A tryptophan on a loop of the target, a DUF427 domain-containing protein, was the most distinctive residue of the site, which also held further aromatic rings and several glutamates. The binder was a 115-residue nanobody, numbered here sequentially along its chain, as is the target. Every structure and binding outcome below came from computation, and none was measured.

Target sequence: MKAIWNNTIIADSNDIVEVEGNAYFPASAVKQEYLVESPTTSTCPWKGTARYYSLQVEGAENKDAAWYYPEPSQEAASIRGRVAFWKGVEIKE

Starting nanobody: QLQLVESGGGLVQAGGSMRLSCAASRNIYFYPMGWHRQAPGKQRELVAKILFSSTDYADSVKGRFTISRDNTKNTVYLQMNSLKVEDTAVYYCAAETYPQRTYYWGQGTQVTVSS

Predicted starting complex, target first:
């Protein structure tokens, strides 16, 4: 499974956890050169607090296009530190 | 896409009981699930929600309504007891995702409580 944005593979793995219809990639499968730390957070009522990355590819930016849970709830332990994508990031087999 | 289909609505006398069902097209275990209702001329309001073993209710229905689910049938239920005329509304099943706050809605089922 691949995460693609701006004609660029951002992440590639077959080790996916699916929660709420979102594909969660291992952190090691994400190409770090495209990630920019973001101060944005959000709180899920059951997973915990999400932190965000922006994507930067060839001078284009997709703000807060990726999220992860560094300290998820027990119910969400399977996605600890895994990265999911939205905001126009395509998920393909 | 997650599809939700409500059933079980109809006409019931005040003081009566009714159970609504919401059949989901996919596994709903990780979805925060809820029932909402919309009375004529009013805004849609949350009635009950369930996630894992945690439930929460609108004050107007506490002690009368019970939300539950059967994950083996991908189905959420709303048991409504001691029904009142003011419970008359279209009842909608909903699923929420985070962080997107994407809502999947059913088509609704009418509940009419007669005096």
């Amino acid at each position: 499974m691949k995460a693609i944005w701006n004609n660029t593979i951002i992440a590639d793995s077959n080790d996916i956890v699916e929660v709420e219809g979102n594909a969660y990639f291992p952190a090691s499968a994400v190409k770090q050169e495209y990630l920019v730390e973001s101060p944005t957070t959000s709180t899920c009522p059951w997973k915990g607090t999400a932190r965000y990355y922006s994507l930067q590819v060839e001078g284009a930016e997709n703000k807060d296009a990726a999220w992860y849970y560094p300290e998820p709830s027990q119910e969400a332990a399977s996605i600890r530190g895994r990265v999911a994508f939205w905001k126009g990031v395509e998920i393909k087999e | 896409q997650l599809q939700l289909v409500e059933s079980g609505g109809g006409l019931v006398q005040a003081g009566g009981s009714m159970r609504l069902s919401c059949a989901a097209s996919r596994n709903i275990y990780f979805y925060p699930m809820g029932w909402h209702r919309q009375a004529p001329g009013k805004q849609r309001e949350l009635v009950a929600k369930i996630l894992f073993s945690s439930t929460d209710y609108a004050d107007s229905v506490k002690g009368r309504f019970t939300i539950s689910r059967d994950n083996t049938k991908n189905t959420v239920y709303l048991q409504m007891n001691s029904l009142k005329v003011e419970d008359t509304a279209v009842y909608y099943c909903a699923a929420e995702t985070y962080p997107q706050r994407t809502y999947y809605w059913g088509q609704g089922t009418q509940v009419t409580v007669s005096s």

The tryptophan, target Trp46, lay against binder Phe30 from CDR1 and Leu51 and Phe52 from CDR2. In CDR3, Tyr98 rested on target Cys44 and Pro45, while Pro99 and Gln100 met the region around target Trp86. Each mutant was made from the best design so far, called the reference, and only a mutant that improved on the reference replaced it.

According to the structural model, F52R decreased binding to the target. Binder Phe52 had rested against target Trp46 and Glu75, and with arginine there the nanobody could not be placed reliably. A possible charge pair with Glu75 apparently did not make up for losing the ring.

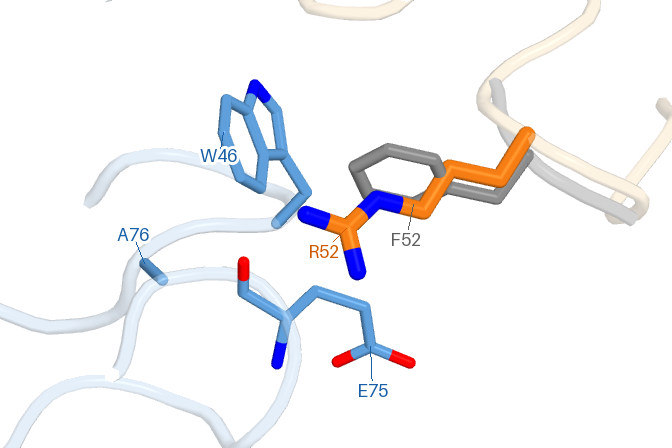
F52R is laid onto the earlier pose near target Trp46, Glu75 and Ala76, with the old side chain gray, the new one orange and target residues blue. The close-ups each come from a single predicted structure, whose polar contacts are dashed; the description keeps to bonds found in a majority of the models.

The Q100L mutant was compared with the reference, and its predicted binding was judged worse. Binder Gln100 had hydrogen-bonded to target Asn22 and leaned on Trp86, whereas leucine gave no dependable complex. Leucine is similar in size but has no amide, so the missing hydrogen bond was a plausible cause.

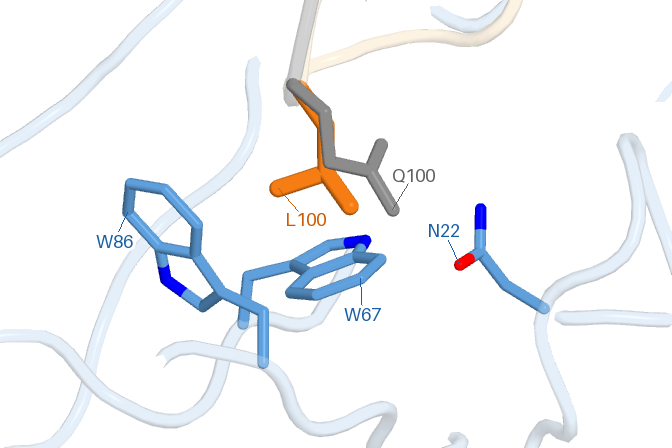
Q100L is shown with target Asn22, Trp67 and Trp86.

With Y98W, predicted affinity stayed about level with the reference. Like tyrosine, the binder's tryptophan covered target Cys44 and Pro45, and it added backbone hydrogen bonds to Glu20 and Asn22. These brought no evident benefit, and Tyr98 was kept.

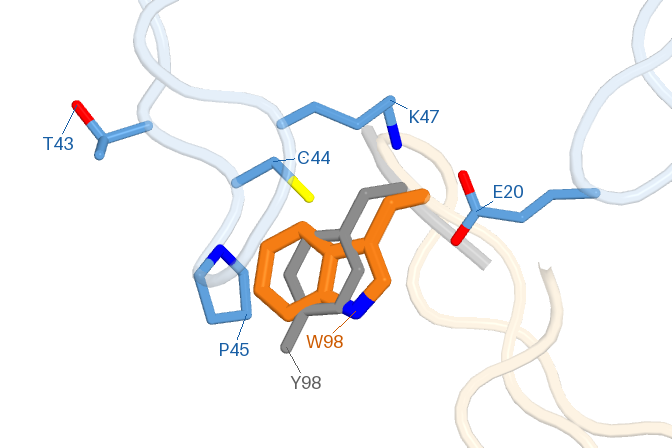
Y98W is shown with target Glu20, Cys44, Pro45 and Lys47.

Against the target, the S54R form was predicted to perform better than the reference. Binder Ser54 in CDR2 had made no lasting contact, while arginine formed a salt bridge with target Glu75. Its length and positive charge probably let it use an acid beyond serine's reach. S54R was carried forward.

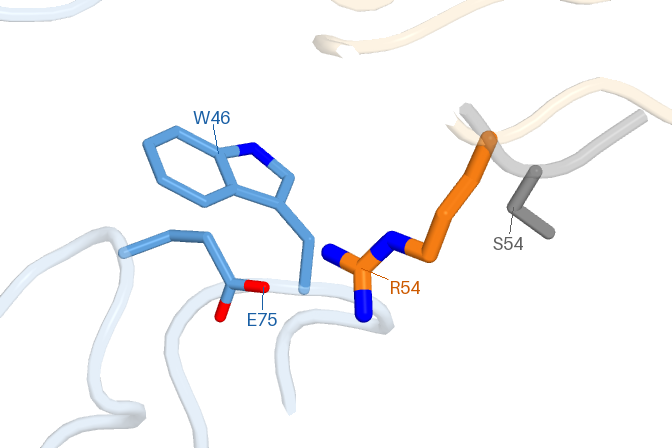
S54R is shown with target Trp46 and Glu75.

Y98K was flagged in the prediction as far looser than the reference. Binder Tyr98 had contacted target Glu20, Cys44 and Pro45, with a backbone hydrogen bond to Asn22, and lysine left no credible binding arrangement. A flexible, charged chain was probably a poor substitute for a broad ring over cysteine and proline.

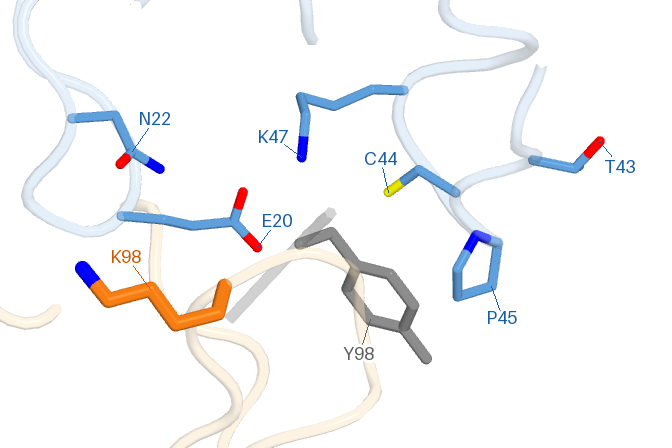
Y98K is laid onto the earlier pose near target Glu20, Asn22, Cys44 and Pro45.

The E96D mutant performed worse than the reference in the model. Binder Glu96 in CDR3 had only grazed target Glu20, yet shortening it with the charge unchanged made the nanobody's placement uncertain. So faint a contact did not explain the loss.

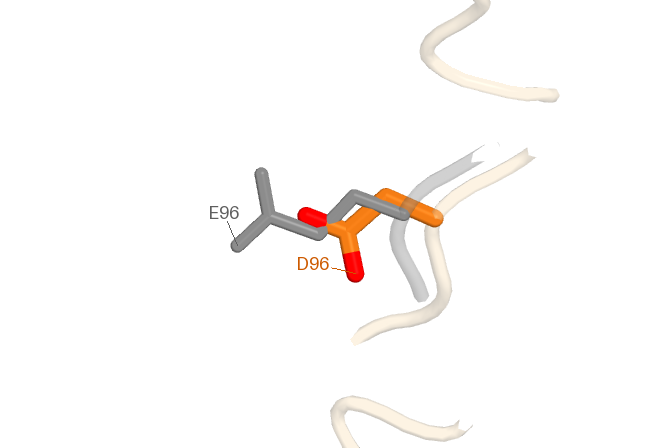
E96D is shown with no target residue close enough to be drawn.

According to the model, Q100V greatly decreased binding. No reliable complex emerged once binder Gln100, with its hydrogen bond to target Asn22 and its contact with Trp86, was replaced. Valine, like leucine, cannot make that side-chain bond, and its shorter reach may have cost the tryptophan contact too.

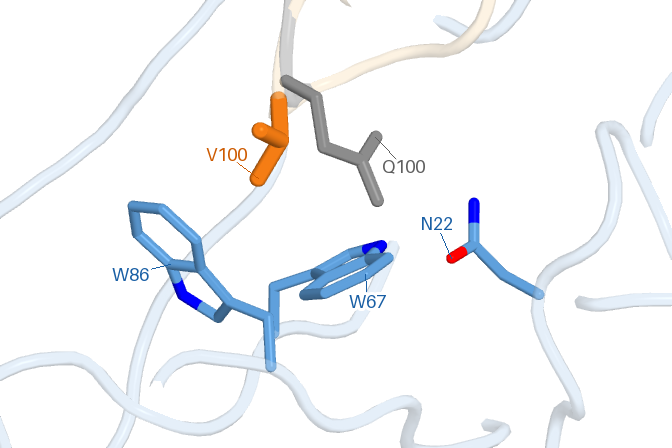
Q100V is shown with target Asn22, Trp67 and Trp86.

L51K was weighed against the reference, and its computed binding was judged far worse. Binder Leu51 had given target Trp46 a nonpolar surface to lie against, and the lysine mutant found no convincing position on the target. The likely penalty was burying a charge in that contact.

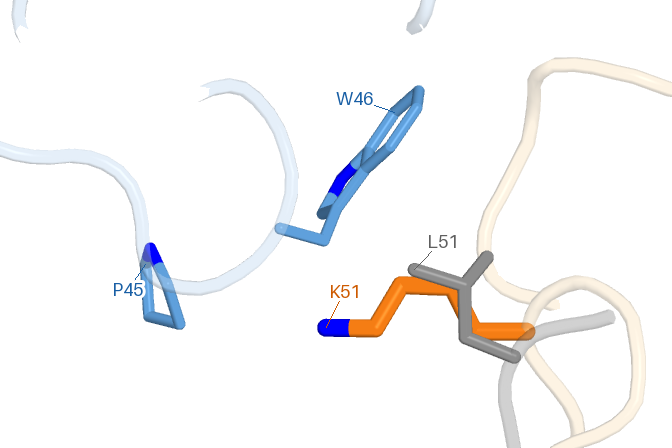
L51K is shown with target Pro45 and Trp46.

With L51I, predicted affinity improved over the reference. Isoleucine kept the contact with target Trp46, and binder Pro32 now met that ring too, although binder Arg26 lost its salt bridge to target Glu18. Different branching may have let the loops fit around the tryptophan well enough to outweigh that loss. L51I joined S54R in the reference.

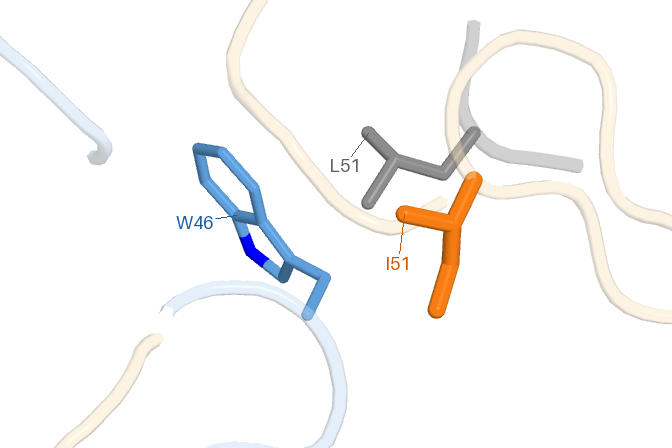
L51I is shown with target Trp46.

Against the target, the E96P form was predicted to perform worse than the reference. Proline, like glutamate, only brushed target Glu20. Binder Tyr98 gained a backbone hydrogen bond to Glu20, but binder Phe30 came away from target Trp46. Together with E96D, this suggested that Glu96 mattered indirectly, perhaps by supporting loop shape.

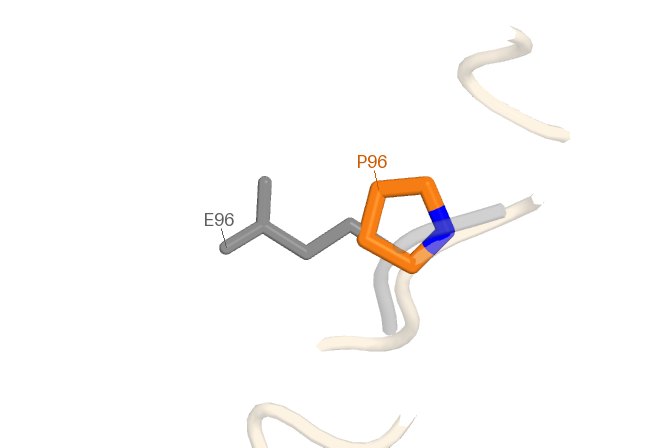
E96P is shown with no target residue near enough to appear.

Y31R was flagged by the model as much looser than the reference. Binder Tyr31 in CDR1 had lain along target Glu20 and hydrogen-bonded to the backbone of Gly21. Arginine yielded no trustworthy complex despite the nearby acid, suggesting that tyrosine's shape and hydrogen bond counted for more than an opposite charge.

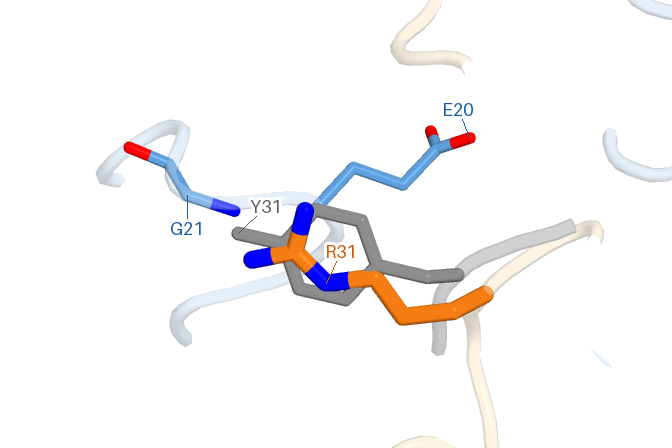
Y31R is shown with target Glu20 and Gly21.

The Y98R mutant performed far worse than the reference in the prediction. Binder Tyr98 had covered target Cys44 and Pro45, and with arginine the binding arrangement was unresolved. Since lysine had also fared badly and tryptophan had been tolerated, this patch appeared to prefer an uncharged aromatic ring.

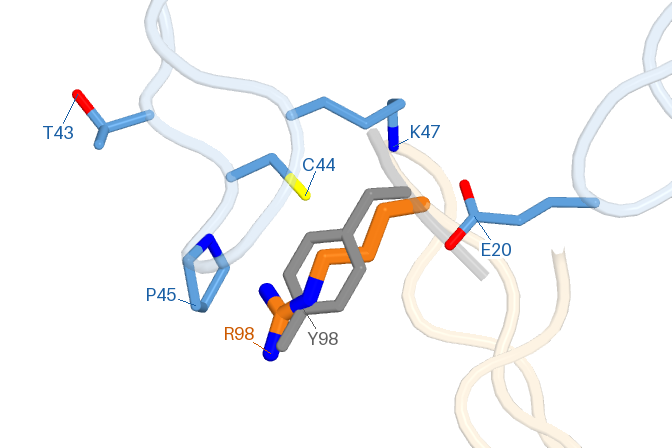
Y98R is shown with target Glu20, Cys44, Pro45 and Lys47.

According to the structural model, P99G sharply decreased binding. Binder Pro99 had nestled against target Trp67 and Trp86, whereas the glycine mutant could not be positioned with any certainty. Glycine removes the nonpolar ring and frees the backbone, and either effect could have unsettled CDR3.

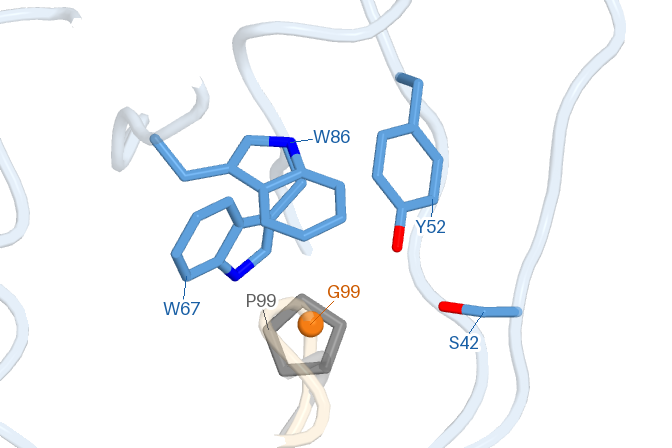
P99G is shown with target Ser42, Tyr52, Trp67 and Trp86.

P32L was compared with the reference, and its modelled binding was judged better. Binder Pro32 in CDR1 had sat against target Glu20 and Trp46, while leucine only skimmed Pro45 and Trp46, so direct contact did not explain the gain. Binder Tyr98 acquired a backbone hydrogen bond to target Glu20, hinting that the loops had adjusted. P32L was carried forward.

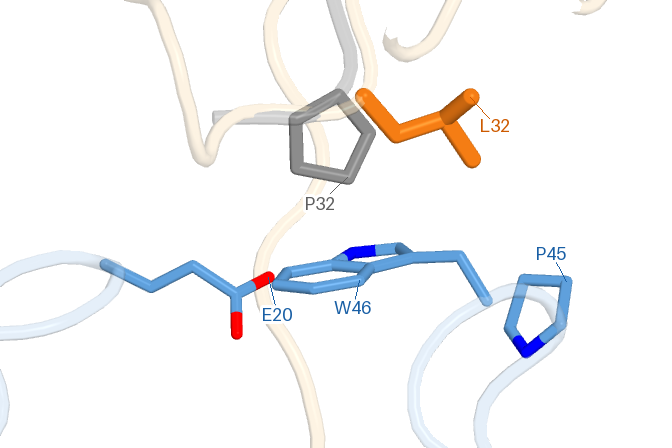
P32L is shown with target Glu20, Pro45 and Trp46.

With F52P, predicted affinity fell far below the reference. Proline still contacted target Trp46 and Glu75, and binder Ser53 even gained a hydrogen bond to Glu75, so the contacts alone did not account for the drop. Proline may have covered the tryptophan less fully than phenylalanine, or strained CDR2.

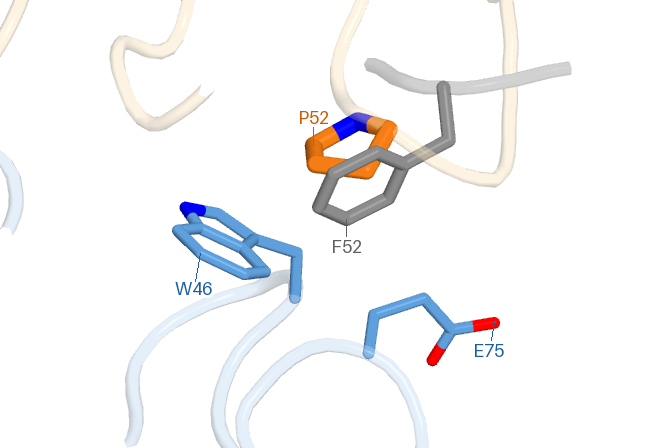
F52P is shown with target Trp46 and Glu75.

Against the target, Y98W in the updated background was predicted to perform on a par with the reference. Tryptophan kept the backbone hydrogen bonds to target Glu20 and Lys47, still covered Cys44 and Pro45, and extended to Thr43. Binder Phe30 lost contact with target Val19, however, as did binder Pro99 with target Trp86, possibly cancelling any gain. Tyr98 stayed.

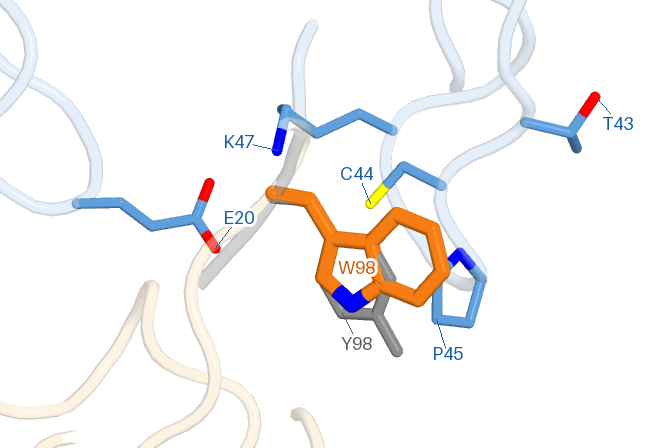
Y98W is shown with target Glu20, Thr43, Cys44, Pro45 and Lys47.

F52Y was flagged in the prediction as looser than the reference. The binder's new tyrosine kept phenylalanine's contact with target Glu75 but not with Trp46, and binder Phe30 also parted from Trp46. Accommodating the added hydroxyl probably disturbed the nonpolar cluster around the tryptophan.

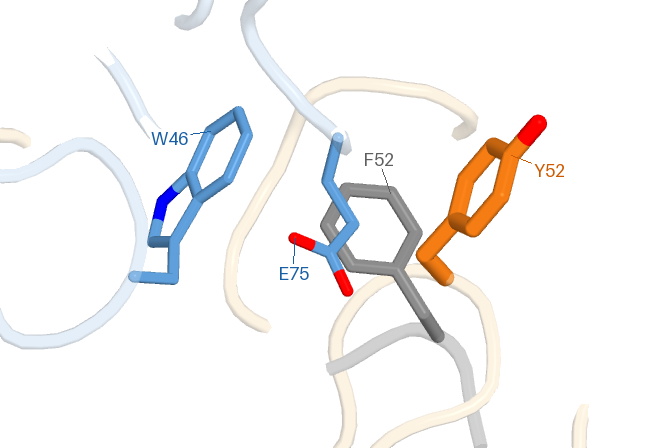
F52Y is shown with target Trp46 and Glu75.

The L32K mutant performed far worse than the reference in the model. Binder Leu32 had lightly touched target Pro45 and Trp46, and lysine grazed only Pro45. Target Glu20 lost both its contact with binder Thr97 and its backbone hydrogen bond from binder Tyr98, suggesting that a charge here displaced neighbouring CDR3.

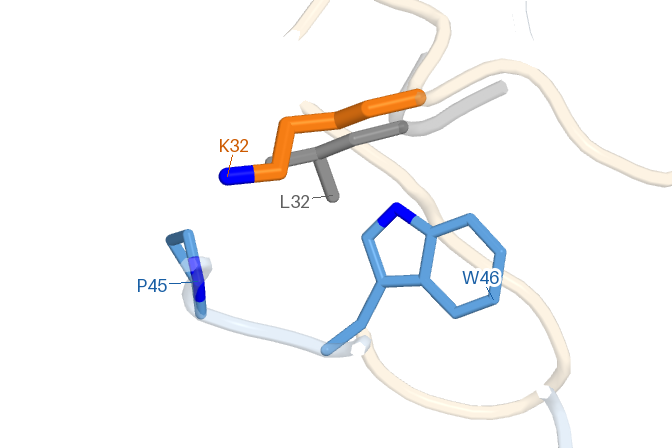
L32K is shown with target Pro45 and Trp46.

The best design overall was P32L+L51I+S54R. It was predicted to bind far better than the starting nanobody, and its interface was modelled with confidence.

Final nanobody: QLQLVESGGGLVQAGGSMRLSCAASRNIYFYLMGWHRQAPGKQRELVAKIIFSRTDYADSVKGRFTISRDNTKNTVYLQMNSLKVEDTAVYYCAAETYPQRTYYWGQGTQVTVSS

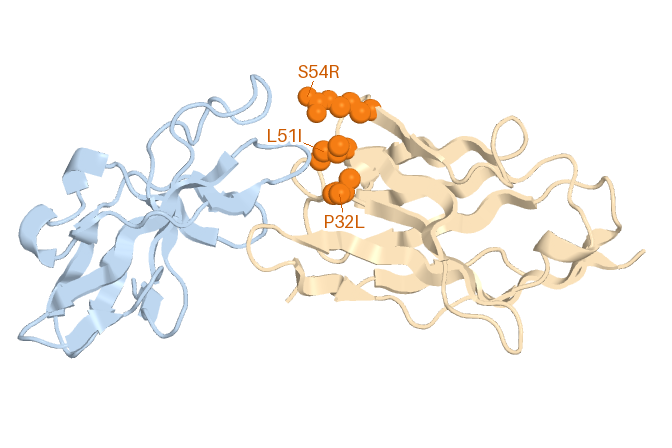
The whole final complex is shown with the target pale blue, the binder pale orange and the side chains of P32L+L51I+S54R as orange spheres.

The predictions favored a nonpolar surround for target Trp46, built from binder Phe30, Ile51 and Phe52, with Leu32 at its margin. Isoleucine was preferred to leucine at binder position 51, and phenylalanine to every alternative tried at 52. Beside this cluster, the long, positive binder Arg54 paired with target Glu75.

Elsewhere they favored tyrosine at binder position 31 against target Glu20 and Gly21, and an aromatic ring at binder 98 over target Cys44 and Pro45, where tyrosine and tryptophan served about equally. Binder Pro99 suited the aromatic patch of target Tyr52, Trp67 and Trp86, and binder Gln100 supplied a hydrogen-bonding amide for target Asn22. Binder Glu96 was best left alone despite its minimal contact.

The mutations to avoid, on these predictions, were positive charges in the packed core at binder positions 31, 32, 51, 52 and 98, aliphatic replacements for Gln100, glycine at 99, and proline or tyrosine at 52. For all the glutamates at this site, added positive charge was favored only where it reached one from a previously unengaged position and left the packing intact.